# Reading a nanobody interface, swap by swap

The target is a peptidoglycan binding-like domain-containing protein from Streptomyces, and the sequence shown may be just one domain of it.

Target sequence: MASFNLRSPHAIQEALKVLGFDPGPSDGIVGPKTRNAVKAYQGSKNLTADGIVGPITRKALAEDLRALGHDVTE

The binder is a nanobody (VHH) of 116 residues, with binding loops CDR1, CDR2 and CDR3.

Starting design: QVQLQESGGGLVQAGGSLRLSCVASGRTSGLINIVWFRQAPGKERKFVAAIADDNTIYAESVKGRFTISRDNAKNTVHLQMNSLKPEDTAVYYCHSYDLETGRSYWGKGTQVTVSS

Structure prediction before any mutation:
């Protein structure tokens, strides 16, 4: 079990990795690999694949991580 | 240090079933979650199901048809796939991310082909 603060780019990168997407290094820097991983995640959830973690994408990430038993703040 | 190997793929008629396995070997003590993905030719890899301890999540397209589970020894995860459809045709990969070490592990994949 881990804790994720989904306002943190580092935590978003870690969350994407837990869910099997590749954002590149979990360095808190939103580069092309992180944006592409967000787009891939959004596509898998049938969300608009804009590569931006807004409220809808954050909620989807939180739901998936909580369902896997992780502690999440959005 | 950790190796993942998928098995159980094959050719099956629509409406049929297959059971995939993902076996973890090596230093698996930090591996708490397994994610199944699938990738059809020319398409992006798509999430299918995940298990962490006893907790599971599923993609909407497979809910009610697929069941993910873990053996008592916790080194093998299964994906039971029922009521298969041609759109389930893909290479299925298992994946794990170790939050303590920051390492990702992928299997080589197993082909599932569903004919109509």
């Amino acid at each position: 079990m881990a804790s994720f603060n989904l306002r943190s780019p580092h935590a978003i990168q870690e969350a994407l990795k837990v869910l099997g997407f590749d954002p590149g290094p979990s360095d808190g820097i939103v580069g092309p690999k992180t944006r592409n991983a967000v787009k891939a995640y959004q596509g898998s959830k049938n969300l608009t694949a804009d590569g931006i973690v807004g409220p809808i994408t954050r909620k989807a990430l939180a739901e998936d991580l909580r369902a896997l038993g992780h502690d999440v703040t959005e | 240090q950790v190796q993942l190997q998928e098995s159980g793929g094959g050719l099956v008629q629509a409406g049929g079933s297959l059971r995939l396995s993902c076996v973890a070997s090596g230093r698996t003590s930090g591996l708490i979650n397994i994610v199944w993905f699938r990738q059809a030719p020319g398409k992006e890899r798509k999430f299918v199901a995940a298990i962490a301890d006893d907790n599971t999540i599923y993609a909407e397209s497979v809910k009610g048809r697929f069941t993910i589970s873990r053996d008592n020894a916790k080194n093998t995860v299964h994906l039971q796939m029922n009521s298969l459809k041609p759109e389930d045709t893909a290479v299925y990969y298992c994946h794990s991310y170790d939050l303590e070490t920051g390492r990702s592990y992928w299997g080589k994949g197993t082909q599932v082909t569903v004919s109509s």

Numbering runs sequentially along each chain, not by an antibody scheme. The target's site includes a helical stretch from E14 to L19, the adjoining loop residues G20 and F21, and a second helical stretch from D64 to L68. Every structure and binding change here comes from a computer model, and none is measured. Each candidate is built on the running best and compared with it.

## CDR3 and the helix around target V18

Judge the Y97→D candidate: does binding to the target drop? Prediction: yes, it drops sharply.

In CDR3, Y97 hydrogen-bonds to target E14 and packs against E14, K17 and V18. With aspartate, the model cannot place the binder reliably. Losing the ring and putting a negative charge near a glutamate are both plausible causes. The starting design stays.

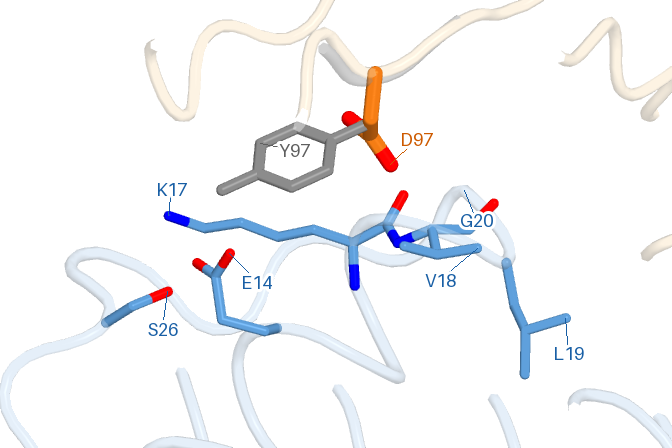
Y97→D laid onto the earlier pose near target E14, K17 and V18, with the old side chain gray, the new one orange and target residues blue. In every panel, a dashed line is a polar contact in that particular model; the text counts only contacts that most of the models share.

Is it fair to say that G102→R outperforms the running best? Prediction: yes, it does.

This CDR3 glycine has no stable contact, whereas arginine just reaches target H10 and E14. The contact is faint, but a positive charge near E14 may help. R102 is carried forward.

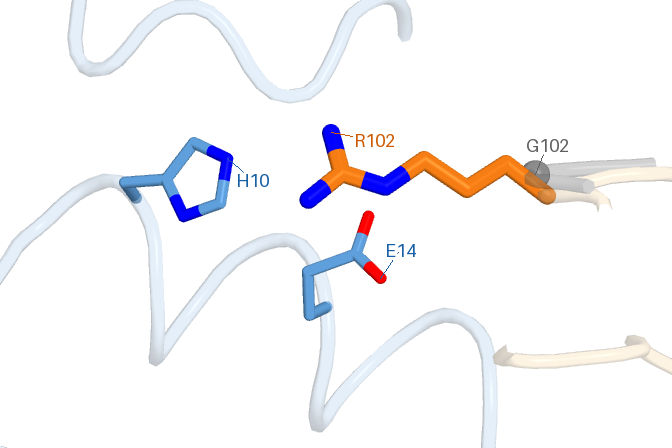
G102→R beside target H10 and E14.

Does N55→R + Y97→Q + L99→I + R102→Q improve binding? Prediction: no, it makes binding much worse.

No dependable pose emerges. The swaps alter N55 in CDR2, which rests on target L68, and L99 in CDR3, which rests on target F4 and V18. They also remove the Y97 ring and the R102 charge. The ring is a suspect, but the blame cannot be separated.

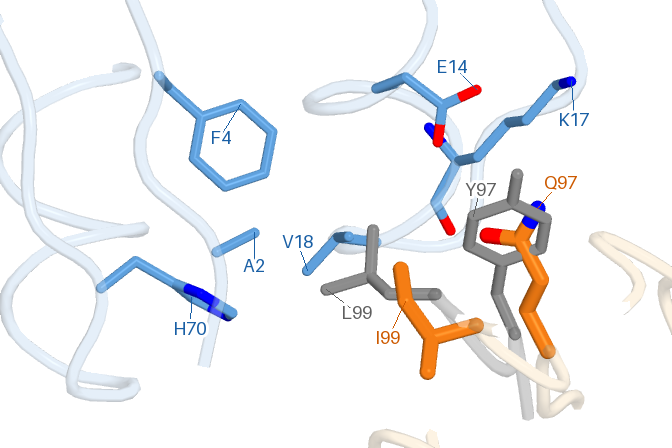
Y97→Q and L99→I near target F4, E14, K17 and V18.

Would A52→S + Y97→F + E100→S + R102→G make this binder worse or better? Prediction: far worse.

The binder's placement is again uncertain. Phenylalanine keeps the ring but lacks the hydroxyl for bonding to target E14. That loss may matter, yet the candidate also gives up R102, makes CDR2's A52 polar against target L68, and changes E100, which has no lasting contact.

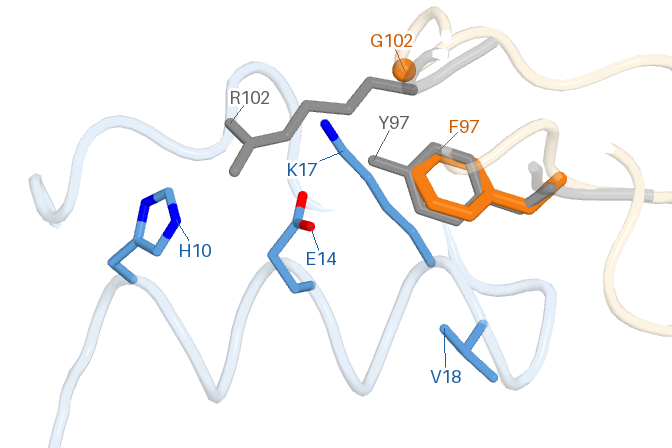
Y97→F and R102→G near target H10, E14, K17 and V18.

## CDR2 and target L68

Is N55→F + T56→G + I57→M + L99→V an upgrade over the running best? Prediction: no, it's a large downgrade.

Even with Y97 intact, the model finds no convincing arrangement. Beforehand, I57 lies against target D64, A67 and L68, with N55 and, faintly, T56 on the same patch. Reshaping them while shortening L99 may spoil the fit, though no swap is isolated.

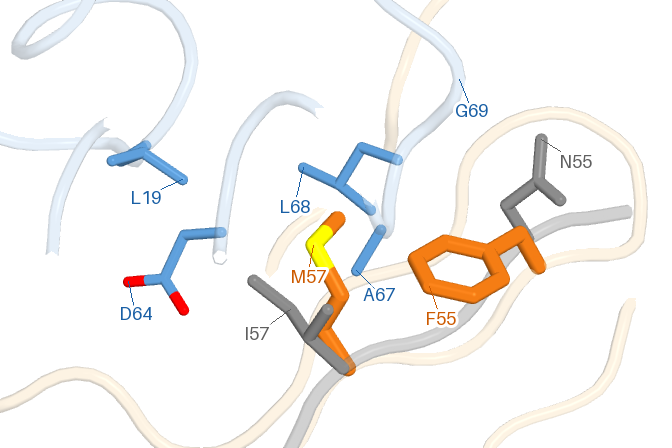
I57→M and N55→F laid onto the earlier pose near target D64, A67 and L68.

Judge A52→G + D53→S + D54→T + N55→R: does binding drop? Prediction: no, it climbs.

Position 52 eases off target L68, S53 begins to graze L68 and G69, and R55 packs on A67 where N55 met L68. T54, like the aspartate before it, makes no steady contact. In CDR1, N33 gains packing on target L68 and a hydrogen bond to H70. The loop may settle better with less bulk and less negative charge. All four swaps are kept and share the credit.

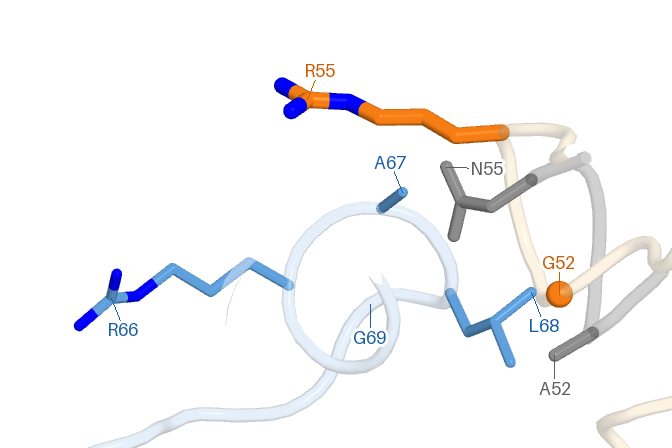
N55→R and A52→G near target A67, L68 and G69.

Can we say that G52→S outperforms the running best? Prediction: no, it underperforms badly.

Glycine only brushes target L68, while serine packs on it and hydrogen-bonds to the backbone of A67. The added contacts do not explain the loss. Perhaps the loop needs glycine's small size or backbone freedom.

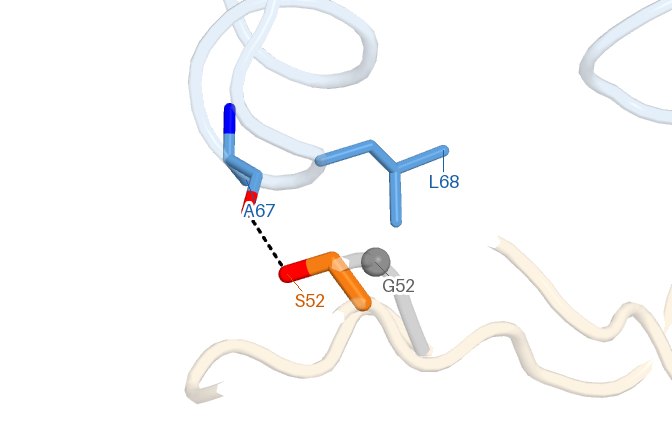
G52→S beside target A67 and L68.

## CDR3 and CDR2 across the site

Does L99→P improve binding? Prediction: no, it's roughly neutral.

Proline keeps leucine's packing on target F4 and V18 and adds A2 and H70. The binder's E100 gains a hydrogen bond to the backbone of target M1, and R102 gains one to H10, but H95 loses its packing on target G20. These changes may offset one another. L99 stays.

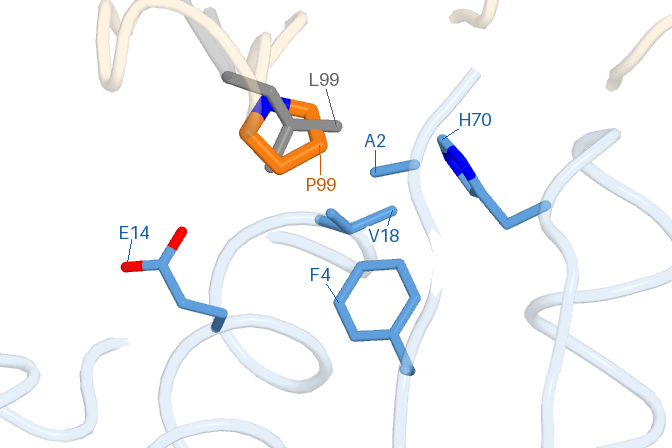
L99→P among target A2, F4, V18 and H70.

Hypothetically, would I51→G make binding worse or better? Prediction: much worse.

Either residue makes only glancing contact with target L68, and R55 even gains a hydrogen bond to the backbone of target E63. The explanation probably lies within the binder, where isoleucine may brace the base of CDR2.

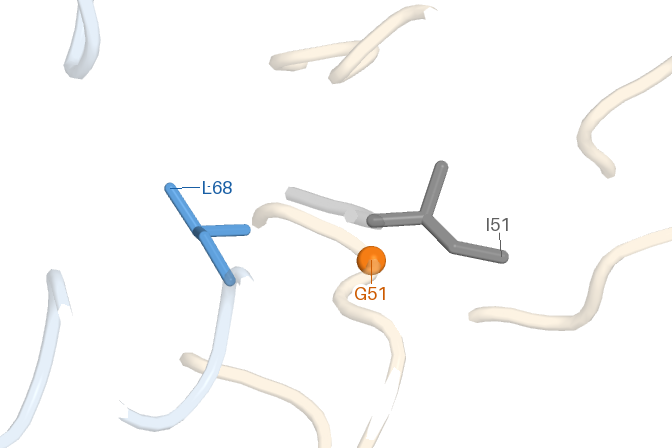
I51→G near target L68.

Is A50→S + S53→G + I57→P + Y97→W an upgrade? Prediction: no, it's a steep downgrade.

The model cannot settle on a pose. A50 and S53 have only light contact with target L68, but I57 and Y97 are well seated on the two helices. Proline could distort the backbone, and tryptophan could be too bulky beside target E14. Neither is tested alone.

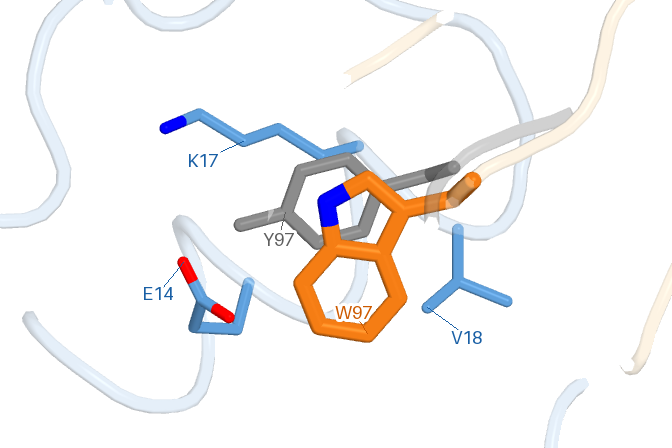
Y97→W laid onto the earlier pose near target E14, K17 and V18.

Judge the G52→A candidate: does binding drop? Prediction: yes, it drops.

Alanine packs against target L68 where glycine hardly reaches it. A50 and R55 also gain packing there, and R55 reaches target G69, but N33 loses L68 and I57 loses A67. This reversal isolates glycine's benefit. Together with the serine result, it suggests that even a small side chain unsettles the loop.

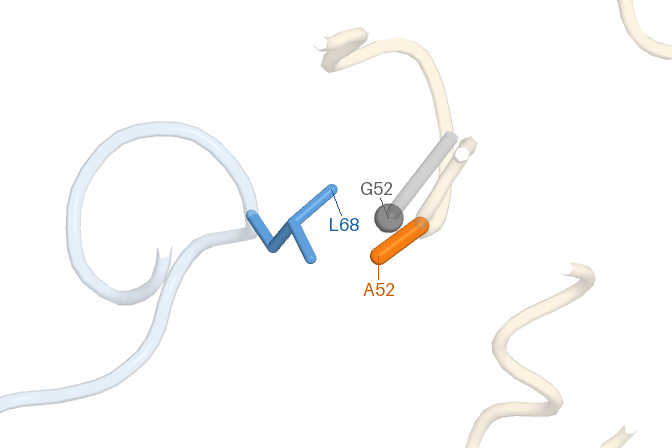
G52→A beside target L68.

Is it true that R102→N outperforms the running best? Prediction: no, it underperforms.

Both side chains only skim target E14, and I57 loses its packing on target A67. Since arginine beats both glycine and asparagine, its positive charge is a likely advantage. R102 stays.

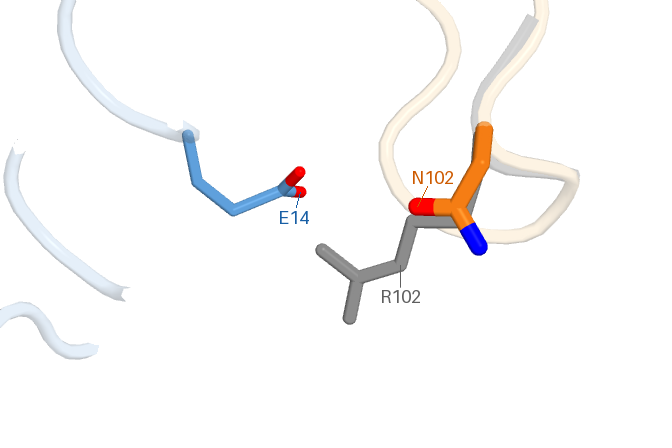
R102→N beside target E14.

Does T56→A improve binding? Prediction: yes.

This CDR2 threonine grazes target A67, and alanine has no regular contact. I57 also slips off A67, so the contacts leave the gain unexplained. A56 is carried forward.

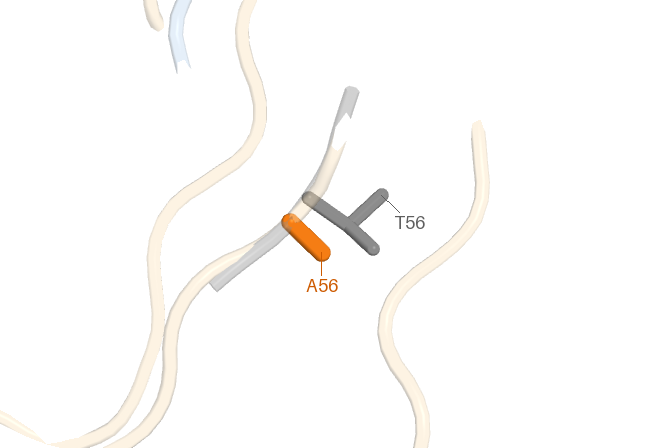
T56→A, with no target residue close enough to be drawn.

## CDR1 and its neighbours

Would N33→T make this binder worse or better? Prediction: neither better nor worse.

Threonine preserves asparagine's packing on target V18 and L68 but drops the hydrogen bond to H70. That neutral bond seems dispensable. N33 remains.

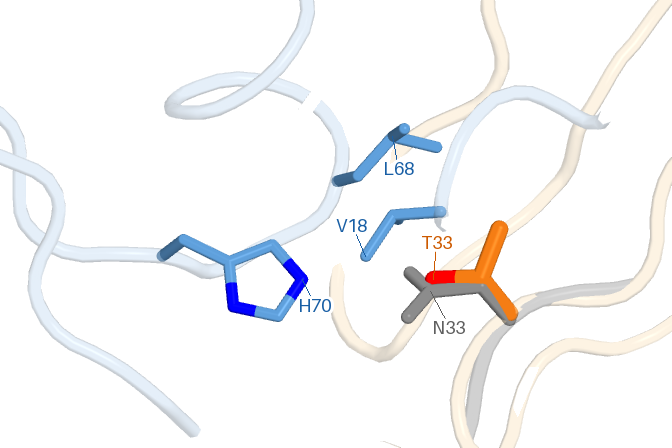
N33→T among target V18, L68 and H70.

Is V35→I + T54→V + I57→L + Y58→K an upgrade? Prediction: no, it's a downgrade.

I35 still packs on target L19. In CDR2, V54 bonds to the backbone of target A67, as T54 now does, and adds packing there. L57 adds A67 to the contacts with D64 and L68, while K58 loses tyrosine's light touch on target K45.

In the framework, F47 loses its packing on target F21 and S44, and E60 loses a backbone hydrogen bond with S44. These losses may outweigh the gains, though no single swap can be blamed.

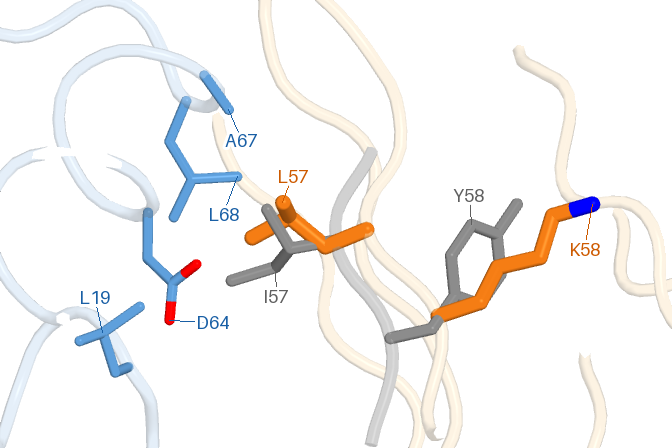
I57→L and Y58→K near target L19, D64, A67 and L68.

Judge the N33→D candidate: does binding drop? Prediction: no, it climbs.

Aspartate keeps the packing on target V18 and the hydrogen bond to H70, and trades packing on L68 for packing on H70. T54 gains a hydrogen bond to the backbone of target G69. Given the tie between asparagine and threonine, the negative charge beside histidine may be what helps. D33 is kept.

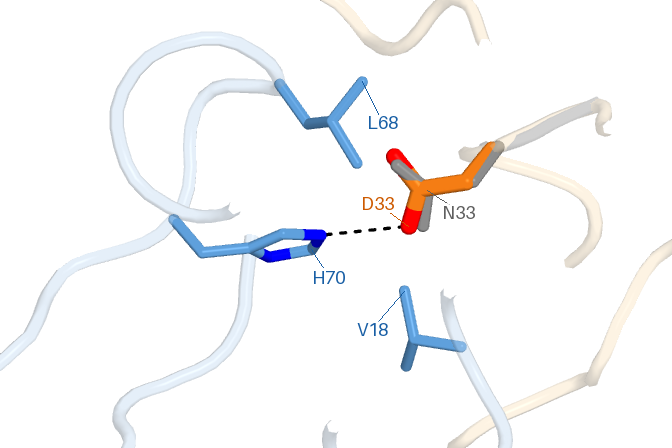
N33→D among target V18, L68 and H70.

## The whole interface

The overall best carries N33→D + A52→G + D53→S + D54→T + N55→R + T56→A + G102→R. It is predicted to bind far better than the start, with a confidently modelled interface.

Final design: QVQLQESGGGLVQAGGSLRLSCVASGRTSGLIDIVWFRQAPGKERKFVAAIGSTRAIYAESVKGRFTISRDNAKNTVHLQMNSLKPEDTAVYYCHSYDLETRRSYWGKGTQVTVSS

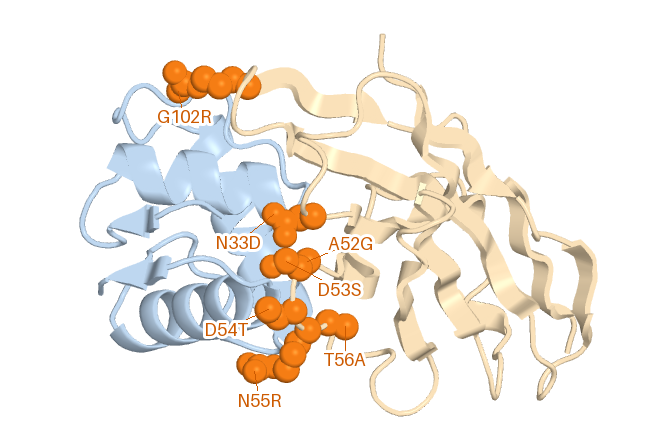
The final complex, with the target pale blue, the binder pale orange and side chains that differ from the start as orange spheres.

## What this target wants

At the target's E14–V18 stretch, the predictions favor tyrosine at binder position 97, for both packing and hydrogen bonding. Every candidate replacing it fares far worse, although only aspartate is tested alone. They also favor arginine at 102, which forms a salt bridge with target E14 in the final model. Position 99 accepts leucine or proline.

Around target A67–H70, they favor aspartate at 33, glycine at 52, isoleucine at 51 and alanine at 56. S53, T54 and R55 hydrogen-bond to the target's backbone, while I57 packs on target D64 and L68.

Nonpolar and aromatic binder residues cover the middle, with V35 on target L19, F37 on G20 and F21, H95 on G20, and F47 on F21 and S44. The binder's E60 holds the edge at target S44–N46.

The predictions argue against aspartate at 97, losing the charge at 102, glycine at 51, and even small side chains at 52, where extra contact comes with weaker modelled binding.